# Designing a nanobody against the translation repressor RelE

Target, RelE from Pseudomonadota: MWRVVFDKKAEKQFNGLDAQVKKRIAKFIDERLIPSSDPRDLGKPLVGKSFGNHIRFRIGDYRLICDIQDQEITILVLRIGHRREIYRG

Starting nanobody, numbered sequentially along the chain: QLQLQESGPGLVKPSETLSLTCTVSGGSSLKEFFALGWIRQPPGKGLEWIGHIFFLGVTSYEPSLENRVTISVDTSKNQFSLKLSSVTAADTAVYYCARVLGRRRIDHRGQGTLVTVSS

In silico complex, binder last:
Amino acid sequence: MWRVVFDKKAEKQFNGLDAQVKKRIAKFIDERLIPSSDPRDLGKPLVGKSFGNHIRFRIGDYRLICDIQDQEITILVLRIGHRREIYRG
Amino acid sequence: QLQLQESGPGLVKPSETLSLTCTVSGGSSLKEFFALGWIRQPPGKGLEWIGHIFFLGVTSYEPSLENRVTISVDTSKNQFSLKLSSVTAADTAVYYCARVLGRRRIDHRGQGTLVTVSS
């Protein structure tokens, strides 16, 4: 089973979401990410050399950007945002 | 090391509210996603999930108990609590607080506390 850990920025972004969005994201993490054998199967890799093991997950109109740390069996949540905003920059 | 300890009255009268507190000490990272929950084991029966509260306040309860159960967190005291209203003899059980991950899997569990519902 995977540990899921929030970066400080991602925690702040999660706290700013409305209650139903929080519930959907928490359910995805609990039911899909944590028990997965390979979380990469649930998302799409980000393109580019600087992104390493970064994977994007889709939950409705929202996206999680995560770093998959195989050695630590840990998924680090780096960013959470609406699809229109998370592609900015 | 994460440690969980249940406390509360061992005897509750029928129709009253069962109230338990779990004190959380030691540690996982505050930023780690997990749930804190309650399970119980009635005499001679298996474990029953009651409910849990996810990171940052999202709750999930067993549907048959949903209208009688409340789980809450007091971060200032590192405690979370169970309140189960309108108890009957069927609510007699050993109650455990737990850290819960992925589809109600128990990662850590307290020692348990027996609560008897009796006149």
């Amino acid at each position: 089973m995977w540990r899921v850990v929030f970066d400080k920025k991602a925690e702040k972004q999660f706290n700013g979401l409305d209650a139903q969005v929080k519930k959907r994201i928490a359910k995805f993490i609990d039911e899909r990410l944590i028990p997965s054998s390979d979380p990469r199967d649930l998302g799409k890799p980000l393109v580019g050399k600087s992104f390493g093991n970064h994977i994007r997950f889709r939950i409705g109109d929202y996206r999680l950007i995560c770093d998959i740390q195989d050695q630590e069996i840990t998924i680090l949540v780096l960013r959470i945002g609406h699809r229109r905003e998370i592609y900015r920059g | 090391q994460l440690q969980l300890q249940e406390s509360g009255p061992g005897l509750v009268k029928p129709s009253e509210t069962l109230s338990l507190t779990c004190t959380v000490s030691g540690g996982s990272s505050l930023k780690e996603f997990f749930a804190l929950g309650w399970i119980r084991q009635p005499p001679g029966k298996g474990l029953e999930w009651i409910g849990h509260i996810f990171f940052l306040g999202v709750t999930s309860y067993e549907p048959s108990l949903e209208n009688r159960v409340t789980i809450s967190v007091d971060t200032s005291k590192n405690q979370f609590s169970l309140k189960l209203s309108s108890v009957t003899a069927a609510d007699t059980a050993v109650y455990y607080c737990a850290r819960v991950l992925g589809r109600r899997r128990i990662d850590h569990r307290g020692q348990g506390t027996l609560v008897t519902v009796s006149s």

All structures and binding outcomes here are computer predictions, not laboratory measurements.

## Mutant 1

Problem: How does the starting nanobody, our first reference, respond to p.Leu56Asn/p.Arg105Lys, in CDR2 and CDR3?

Solution: The pair is predicted to be deleterious and is dropped. In the reference, binder Leu56 rests against RelE's helical Phe14 and Asn15, and binder Arg105 against RelE Met1. The mutant cannot be placed reliably, so its contacts are unknown. A polar amide may be a poor substitute for leucine beside an aromatic ring, but either change could be responsible.

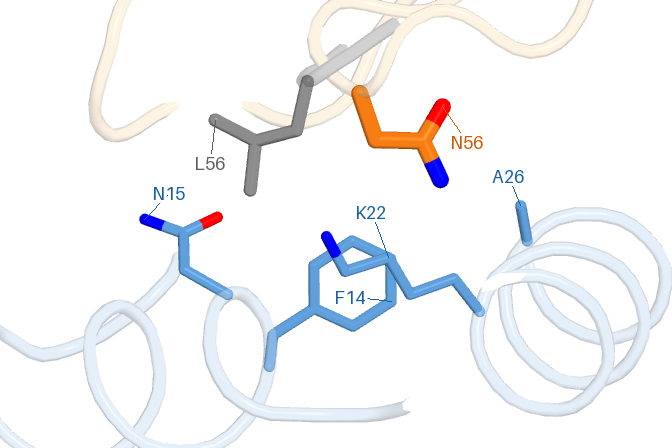
The p.Leu56Asn site, with the old side chain gray, the new one orange, and RelE Phe14, Asn15, Lys22 and Ala26 blue. Dashes in these pictures mark polar contacts in a single prediction; the text follows the consensus of the predictions, so the two can differ.

## Mutant 2

Problem: What follows from the conservative pair p.Phe54Tyr/p.Arg103Lys, in CDR2 and CDR3?

Solution: It scores about level with the reference and is not kept. Binder Tyr54 retains the phenylalanine's contact with RelE Asp30 and also reaches RelE Ala26. Binder residue 103 only grazes RelE Asp30 and Glu31, whether arginine or lysine. Preserving the ring and the positive charge seems to leave the interface much as it was.

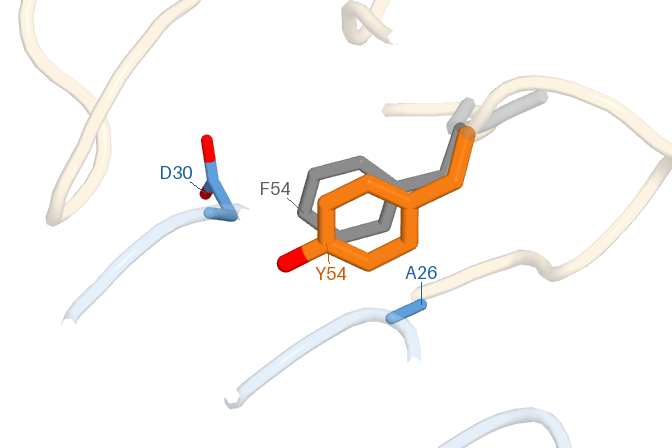
The change p.Phe54Tyr beside RelE Ala26 and Asp30.

## Mutant 3

Problem: What happens when p.Val100Ile/p.Leu101Val resizes neighbouring hydrophobic residues in CDR3?

Solution: The mutant outperforms the reference in silico and replaces it. Binder residue 100 has no lasting target contact before or after. Binder Leu101 lies against RelE Ile34, whereas the shorter valine just brushes RelE Asp30. Binder Phe55 also loses its contact with RelE Phe6. These losses do not explain the gain.

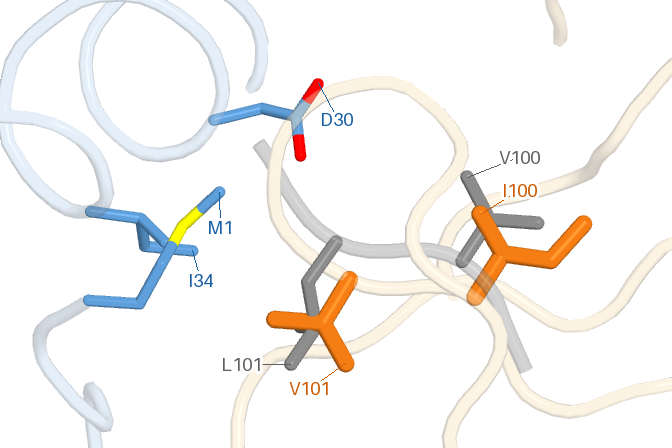
The changes p.Val100Ile/p.Leu101Val with RelE Met1, Asp30 and Ile34.

## Mutant 4

Problem: The changes p.Ala35Gln/p.Phe55Tyr add polar groups to CDR1 and CDR2. How do they fare?

Solution: They score below the reference, which stands. Neither old side chain touches the target steadily. Binder Gln35 now skims RelE Asp30, while binder Tyr55 sits against RelE Phe6 and Glu11 and hydrogen-bonds to the glutamate. Meanwhile, the backbone hydrogen bond between binder Lys31 and RelE Phe6 disappears. The contacts alone do not show why the balance is unfavorable.

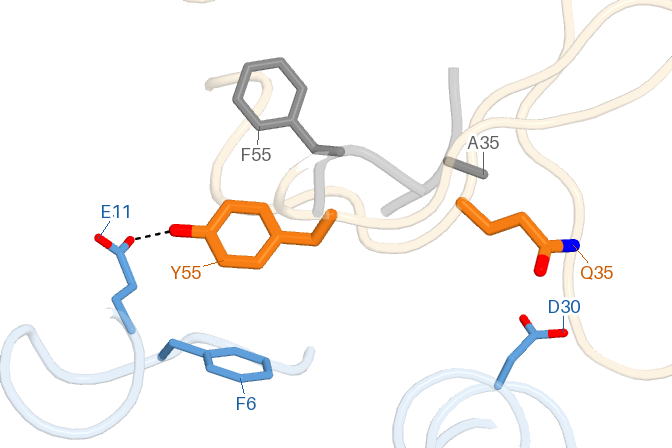
The changes p.Ala35Gln/p.Phe55Tyr with RelE Phe6, Glu11 and Asp30.

## Mutant 5

Problem: What if the same tyrosine comes with a different CDR1 change, as p.Leu36Trp/p.Phe55Tyr?

Solution: This pair is predicted to be strongly beneficial and becomes the reference. Binder Tyr55 again hydrogen-bonds to RelE Glu11, a natural pairing of hydroxyl and carboxylate. Binder Trp36, like the leucine, has no stable target contact, but binder Phe34 now settles against RelE Met1, Arg3 and Ile34. Binder Phe33 gives up RelE Asp30 and Ile34.

The tryptophan may reposition CDR1, although it is not tested alone. Binder Lys31 loses its backbone bond here too, so that loss by itself is a weak explanation for mutant 4.

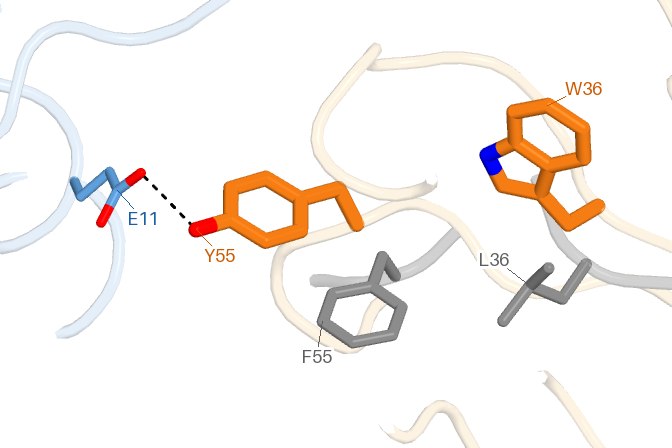
The changes p.Leu36Trp/p.Phe55Tyr with RelE Glu11.

## Mutant 6

Problem: How does CDR2 respond to an acid and a bulky ring, p.Tyr55Glu/p.Leu56Trp?

Solution: The mutant scores far below the reference and is discarded. In the reference, binder Tyr55 bonds to RelE Glu11, and binder Leu56 nestles among RelE Phe6, Glu11 and Phe14. No trustworthy arrangement emerges for the mutant. Plausibly, the new glutamate repels RelE Glu11, and tryptophan overfills the leucine's space.

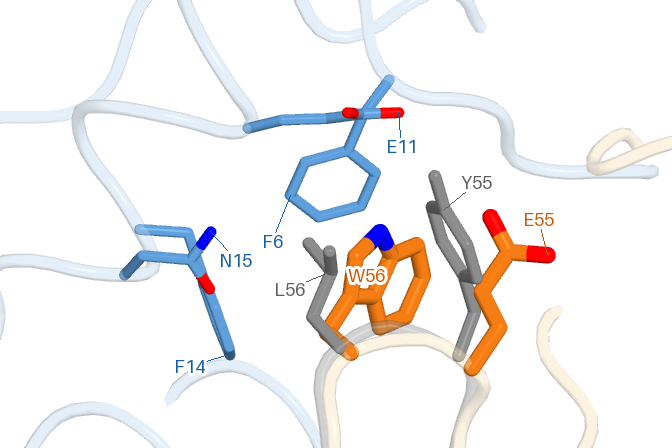
The changes p.Tyr55Glu/p.Leu56Trp laid onto the reference pose, with RelE Phe6, Glu11, Phe14 and Asn15.

## Mutant 7

Problem: What is the effect of p.Ala35Gln/p.Phe54Tyr/p.Ser60Asp, across CDR1 and CDR2?

Solution: The trio is predicted to be neutral and is not adopted. Binder Gln35 reaches RelE Asp30 with a hydrogen bond that alanine lacks. Binder Tyr54 bonds to the same aspartate while keeping the ring's packing against RelE Ala26 and Asp30. Binder residue 60 goes from no steady contact to a glancing one with RelE Lys27. Extra hydrogen bonds need not pay off, perhaps because polar groups must shed water to form them.

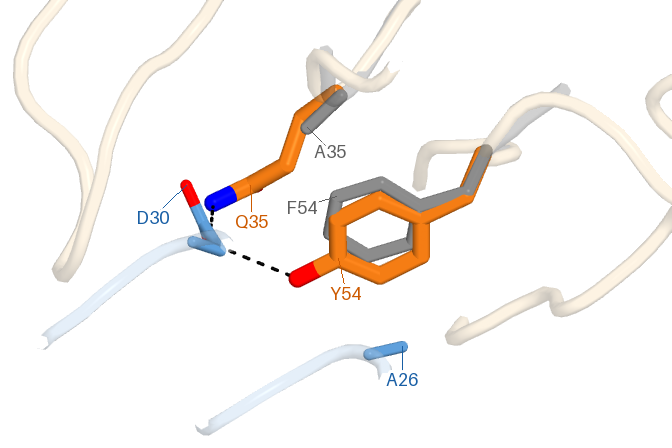
The changes p.Ala35Gln/p.Phe54Tyr with RelE Ala26 and Asp30.

## Mutant 8

Problem: With p.Phe34Leu/p.Arg99Tyr, CDR1 loses a ring and CDR3 gains one. What results?

Solution: The mutant underperforms badly in silico, and the reference stays. Binder Phe34 spans RelE Met1, Arg3 and Ile34, but leucine scarcely reaches even the isoleucine. Binder Tyr99 loses the arginine's faint contact with RelE Met1. Lost packing at binder position 34 is the likelier cause, though the changes are not separated.

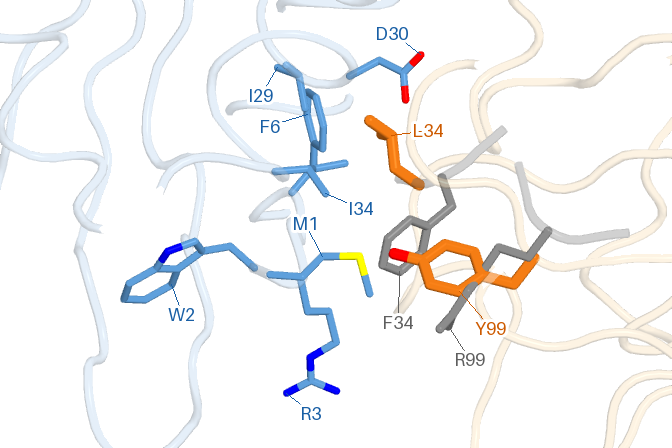
The changes p.Phe34Leu/p.Arg99Tyr amid RelE residues including Met1, Arg3 and Ile34.

## Mutant 9

Problem: How does shifting bulk within CDR1, through p.Phe33Trp/p.Phe34Ala, turn out?

Solution: It is predicted to be strongly deleterious and is rejected. Binder Trp33 keeps the backbone hydrogen bond to RelE Val4 and the packing against RelE Val4, Phe6, Ala26 and Ile29, and adds RelE Phe14. Binder Ala34, however, holds none of the phenylalanine's contacts. This again suggests a need for that ring, without ruling out a cost from tryptophan.

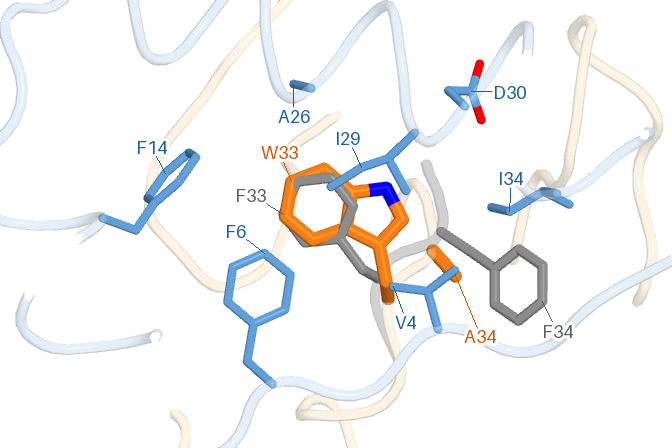
The changes p.Phe33Trp/p.Phe34Ala amid RelE residues including Val4, Phe6, Phe14 and Ile34.

## Mutant 10

Problem: What comes of p.Glu32Gln/p.Arg99Lys, which neutralizes a CDR1 acid and swaps a CDR3 base?

Solution: The pair scores below the reference and is left behind. Binder Gln32 still lies against RelE's strand residue Arg3, but cannot form the glutamate's salt bridge. Binder Lys99 brushes RelE Met1 just as arginine does. The missing charge pair is therefore the probable cost.

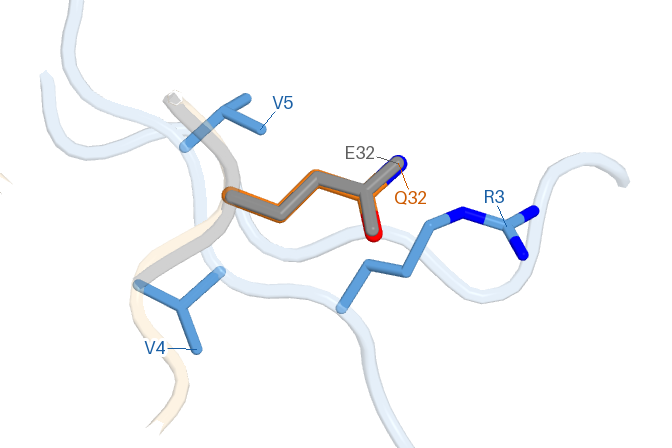
The change p.Glu32Gln beside RelE Arg3, Val4 and Val5.

## Mutant 11

Problem: Where does p.Phe33Lys/p.Val101Trp, in CDR1 and CDR3, stand against the reference?

Solution: It scores far below, and neither change is kept. In the reference, binder Phe33 sits among hydrophobic RelE Val4, Phe6, Ala26 and Ile29, while binder Val101 touches RelE Met1. The mutant's placement is too uncertain to read. Burying a charged lysine in that patch would probably be costly, and tryptophan may add crowding.

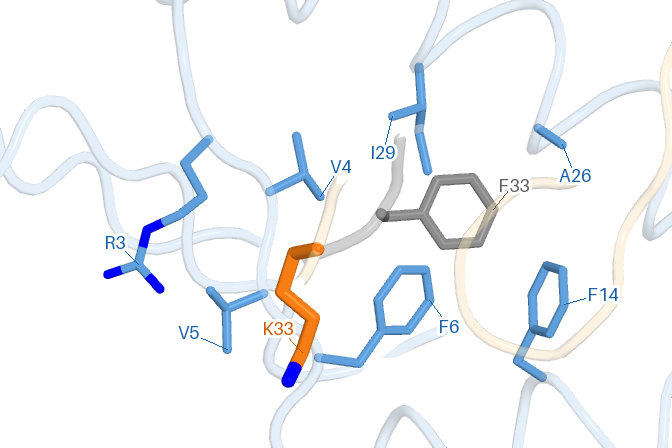
The change p.Phe33Lys amid RelE residues including Val4, Phe6, Ala26 and Ile29.

## Mutant 12

Problem: What do tyrosines in CDR1 and CDR2, p.Glu32Tyr/p.Val58Tyr, do?

Solution: They are predicted to be strongly deleterious, so the reference holds. Binder Glu32 normally pairs with RelE Arg3, and binder Val58 fits among RelE's helical Phe14, Lys22, Lys23 and Ala26. The mutant yields no dependable complex, but tyrosine cannot supply the salt bridge and may be too large for the valine's site.

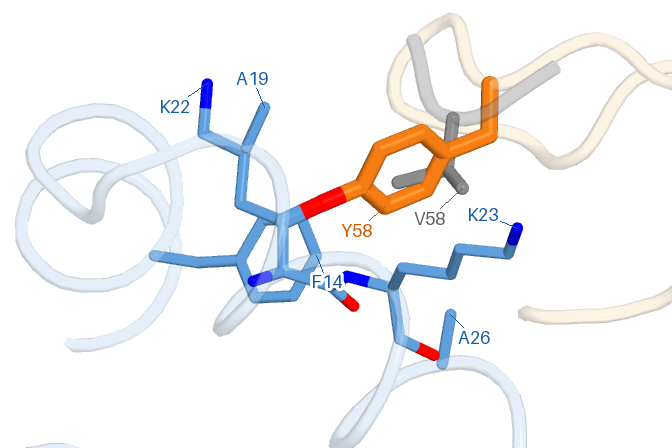
The change p.Val58Tyr with RelE Phe14, Ala19, Lys22, Lys23 and Ala26.

## Mutant 13

Problem: The changes p.Val58Glu/p.Asp107Met add an acid to CDR2 and remove one from CDR3. What is the outcome?

Solution: In silico, the mutant underperforms and is set aside. Binder Glu58 keeps the valine's contacts except RelE Lys23, and forms no salt bridge. Binder Met107 touches RelE Met1 as the aspartate does. Elsewhere, binder Phe34 loses RelE Met1, while binder Val101 gains RelE Ile34. A carboxylate may suit the partly hydrophobic site poorly, but the methionine could also contribute.

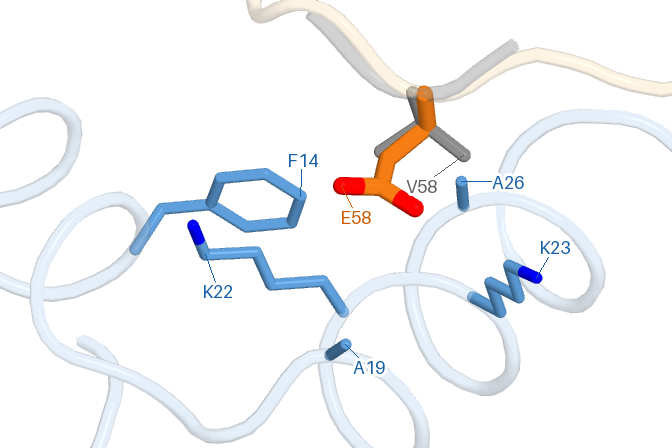
The change p.Val58Glu with RelE Phe14, Ala19, Lys22, Lys23 and Ala26.

## Mutant 14

Problem: How does p.Phe34Met/p.Gly102Asn, in CDR1 and CDR3, compare?

Solution: It scores far below the reference and is not carried forward. Binder Met34 holds RelE Ile34 but loses RelE Met1 and Arg3. Binder Asn102 preserves glycine's backbone hydrogen bond to RelE Asp30 and adds contact with RelE Glu31, while binder Phe33 gains RelE Phe14. A flexible hydrophobic chain apparently cannot replace the broad ring at binder position 34.

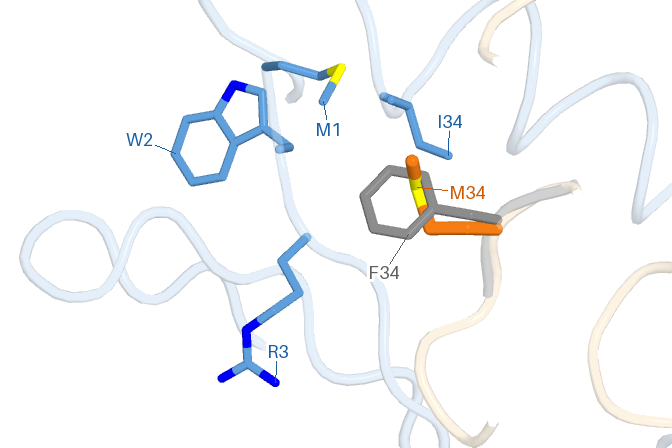
The change p.Phe34Met with RelE Met1, Trp2, Arg3 and Ile34.

## Mutant 15

Problem: What happens when earlier changes from all three CDRs are combined as p.Ala35Gln/p.Ser60Asp/p.Gly102Asn?

Solution: The combination is predicted to be beneficial and becomes the reference. Unlike alanine, binder Gln35 hydrogen-bonds to RelE Asp30. Binder Asn102 keeps the backbone bond to that aspartate and leans on RelE Pro35. Binder Arg103 gains its own backbone bond to RelE Asp30 and contact with RelE Glu31, and binder Val101 gains RelE Ile34. Binder Asp60, like serine, makes no lasting contact.

A fuller network around RelE Asp30 may explain the gain, but no single change can be credited.

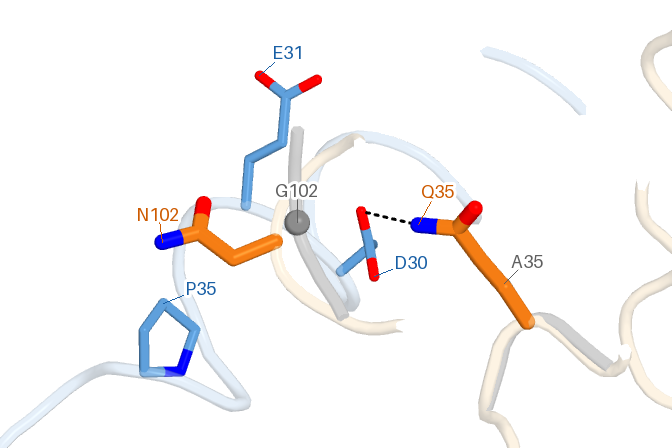
The changes p.Ala35Gln/p.Gly102Asn with RelE Asp30, Glu31 and Pro35.

## Mutant 16

Problem: What does p.Gln35Leu/p.Val58Glu/p.Asp107Val, with a change in each CDR, bring?

Solution: The mutant underperforms by a wide margin in silico and is dropped. Binder Leu35 touches RelE Asp30 without the glutamine's hydrogen bond, and binder Val107 loses RelE Met1. Binder Glu58 loses RelE Phe14 but forms a salt bridge with RelE Lys23, as binder Lys31 does with RelE Glu11.

CDR1 appears to slip. Although binder Phe33 gains RelE Arg3 and binder Phe34 gains RelE Ala26, binder Glu32 loses its salt bridge, and binder Phe33 loses both its backbone bond and its packing with RelE Val4. The new charge pairs seemingly cannot compensate.

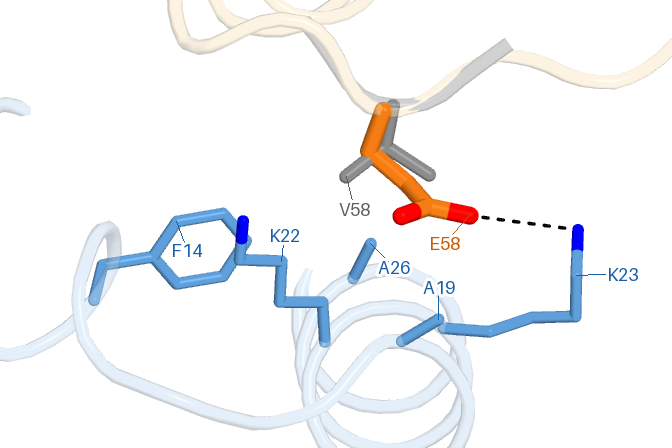
The change p.Val58Glu near RelE Phe14, Ala19, Lys22, Lys23 and Ala26.

## The resulting design

Mutant 15 is the best overall, scoring far above the start with a confidently predicted interface. It carries p.Ala35Gln/p.Leu36Trp/p.Phe55Tyr/p.Ser60Asp/p.Val100Ile/p.Leu101Val/p.Gly102Asn.

Final sequence: QLQLQESGPGLVKPSETLSLTCTVSGGSSLKEFFQWGWIRQPPGKGLEWIGHIFYLGVTDYEPSLENRVTISVDTSKNQFSLKLSSVTAADTAVYYCARIVNRRRIDHRGQGTLVTVSS

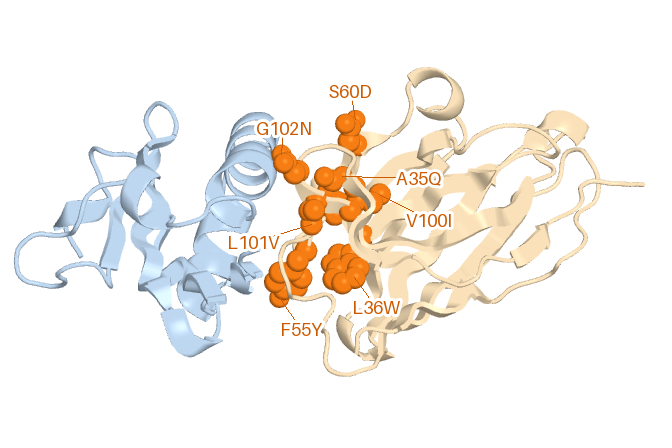
The whole final complex, with RelE pale blue, the nanobody pale orange, and side chains that differ from the start as orange spheres.

## What RelE wants from a binder

In the binder's CDR1, the predictions favor an acid at 32 to pair with RelE Arg3, and a hydrophobic ring at 33, whose backbone bonds to RelE Val4. They favor phenylalanine at 34, since every mutant replacing it scores far lower, though each carries another change.

In CDR2, they favor tyrosine at 55 facing RelE Glu11, in company with CDR1's Trp36, and modest aliphatic side chains at 56 and 58 against RelE Phe14. Either phenylalanine or tyrosine appears acceptable at 54.

Around RelE Asp30, they favor hydrogen bonds from binder Gln35 and the CDR3 backbone at 102 and 103, with binder Val101 against RelE Met1 and Ile34. Context matters, as the same glutamine appears in deleterious, neutral and beneficial combinations.

The predictions argue against lysine at binder position 33, acids at 55 or 58, asparagine at 56, and large rings at 56 or 58, all judged within combined changes. They also disfavor gaining salt bridges at the expense of CDR1's hold on the RelE strand.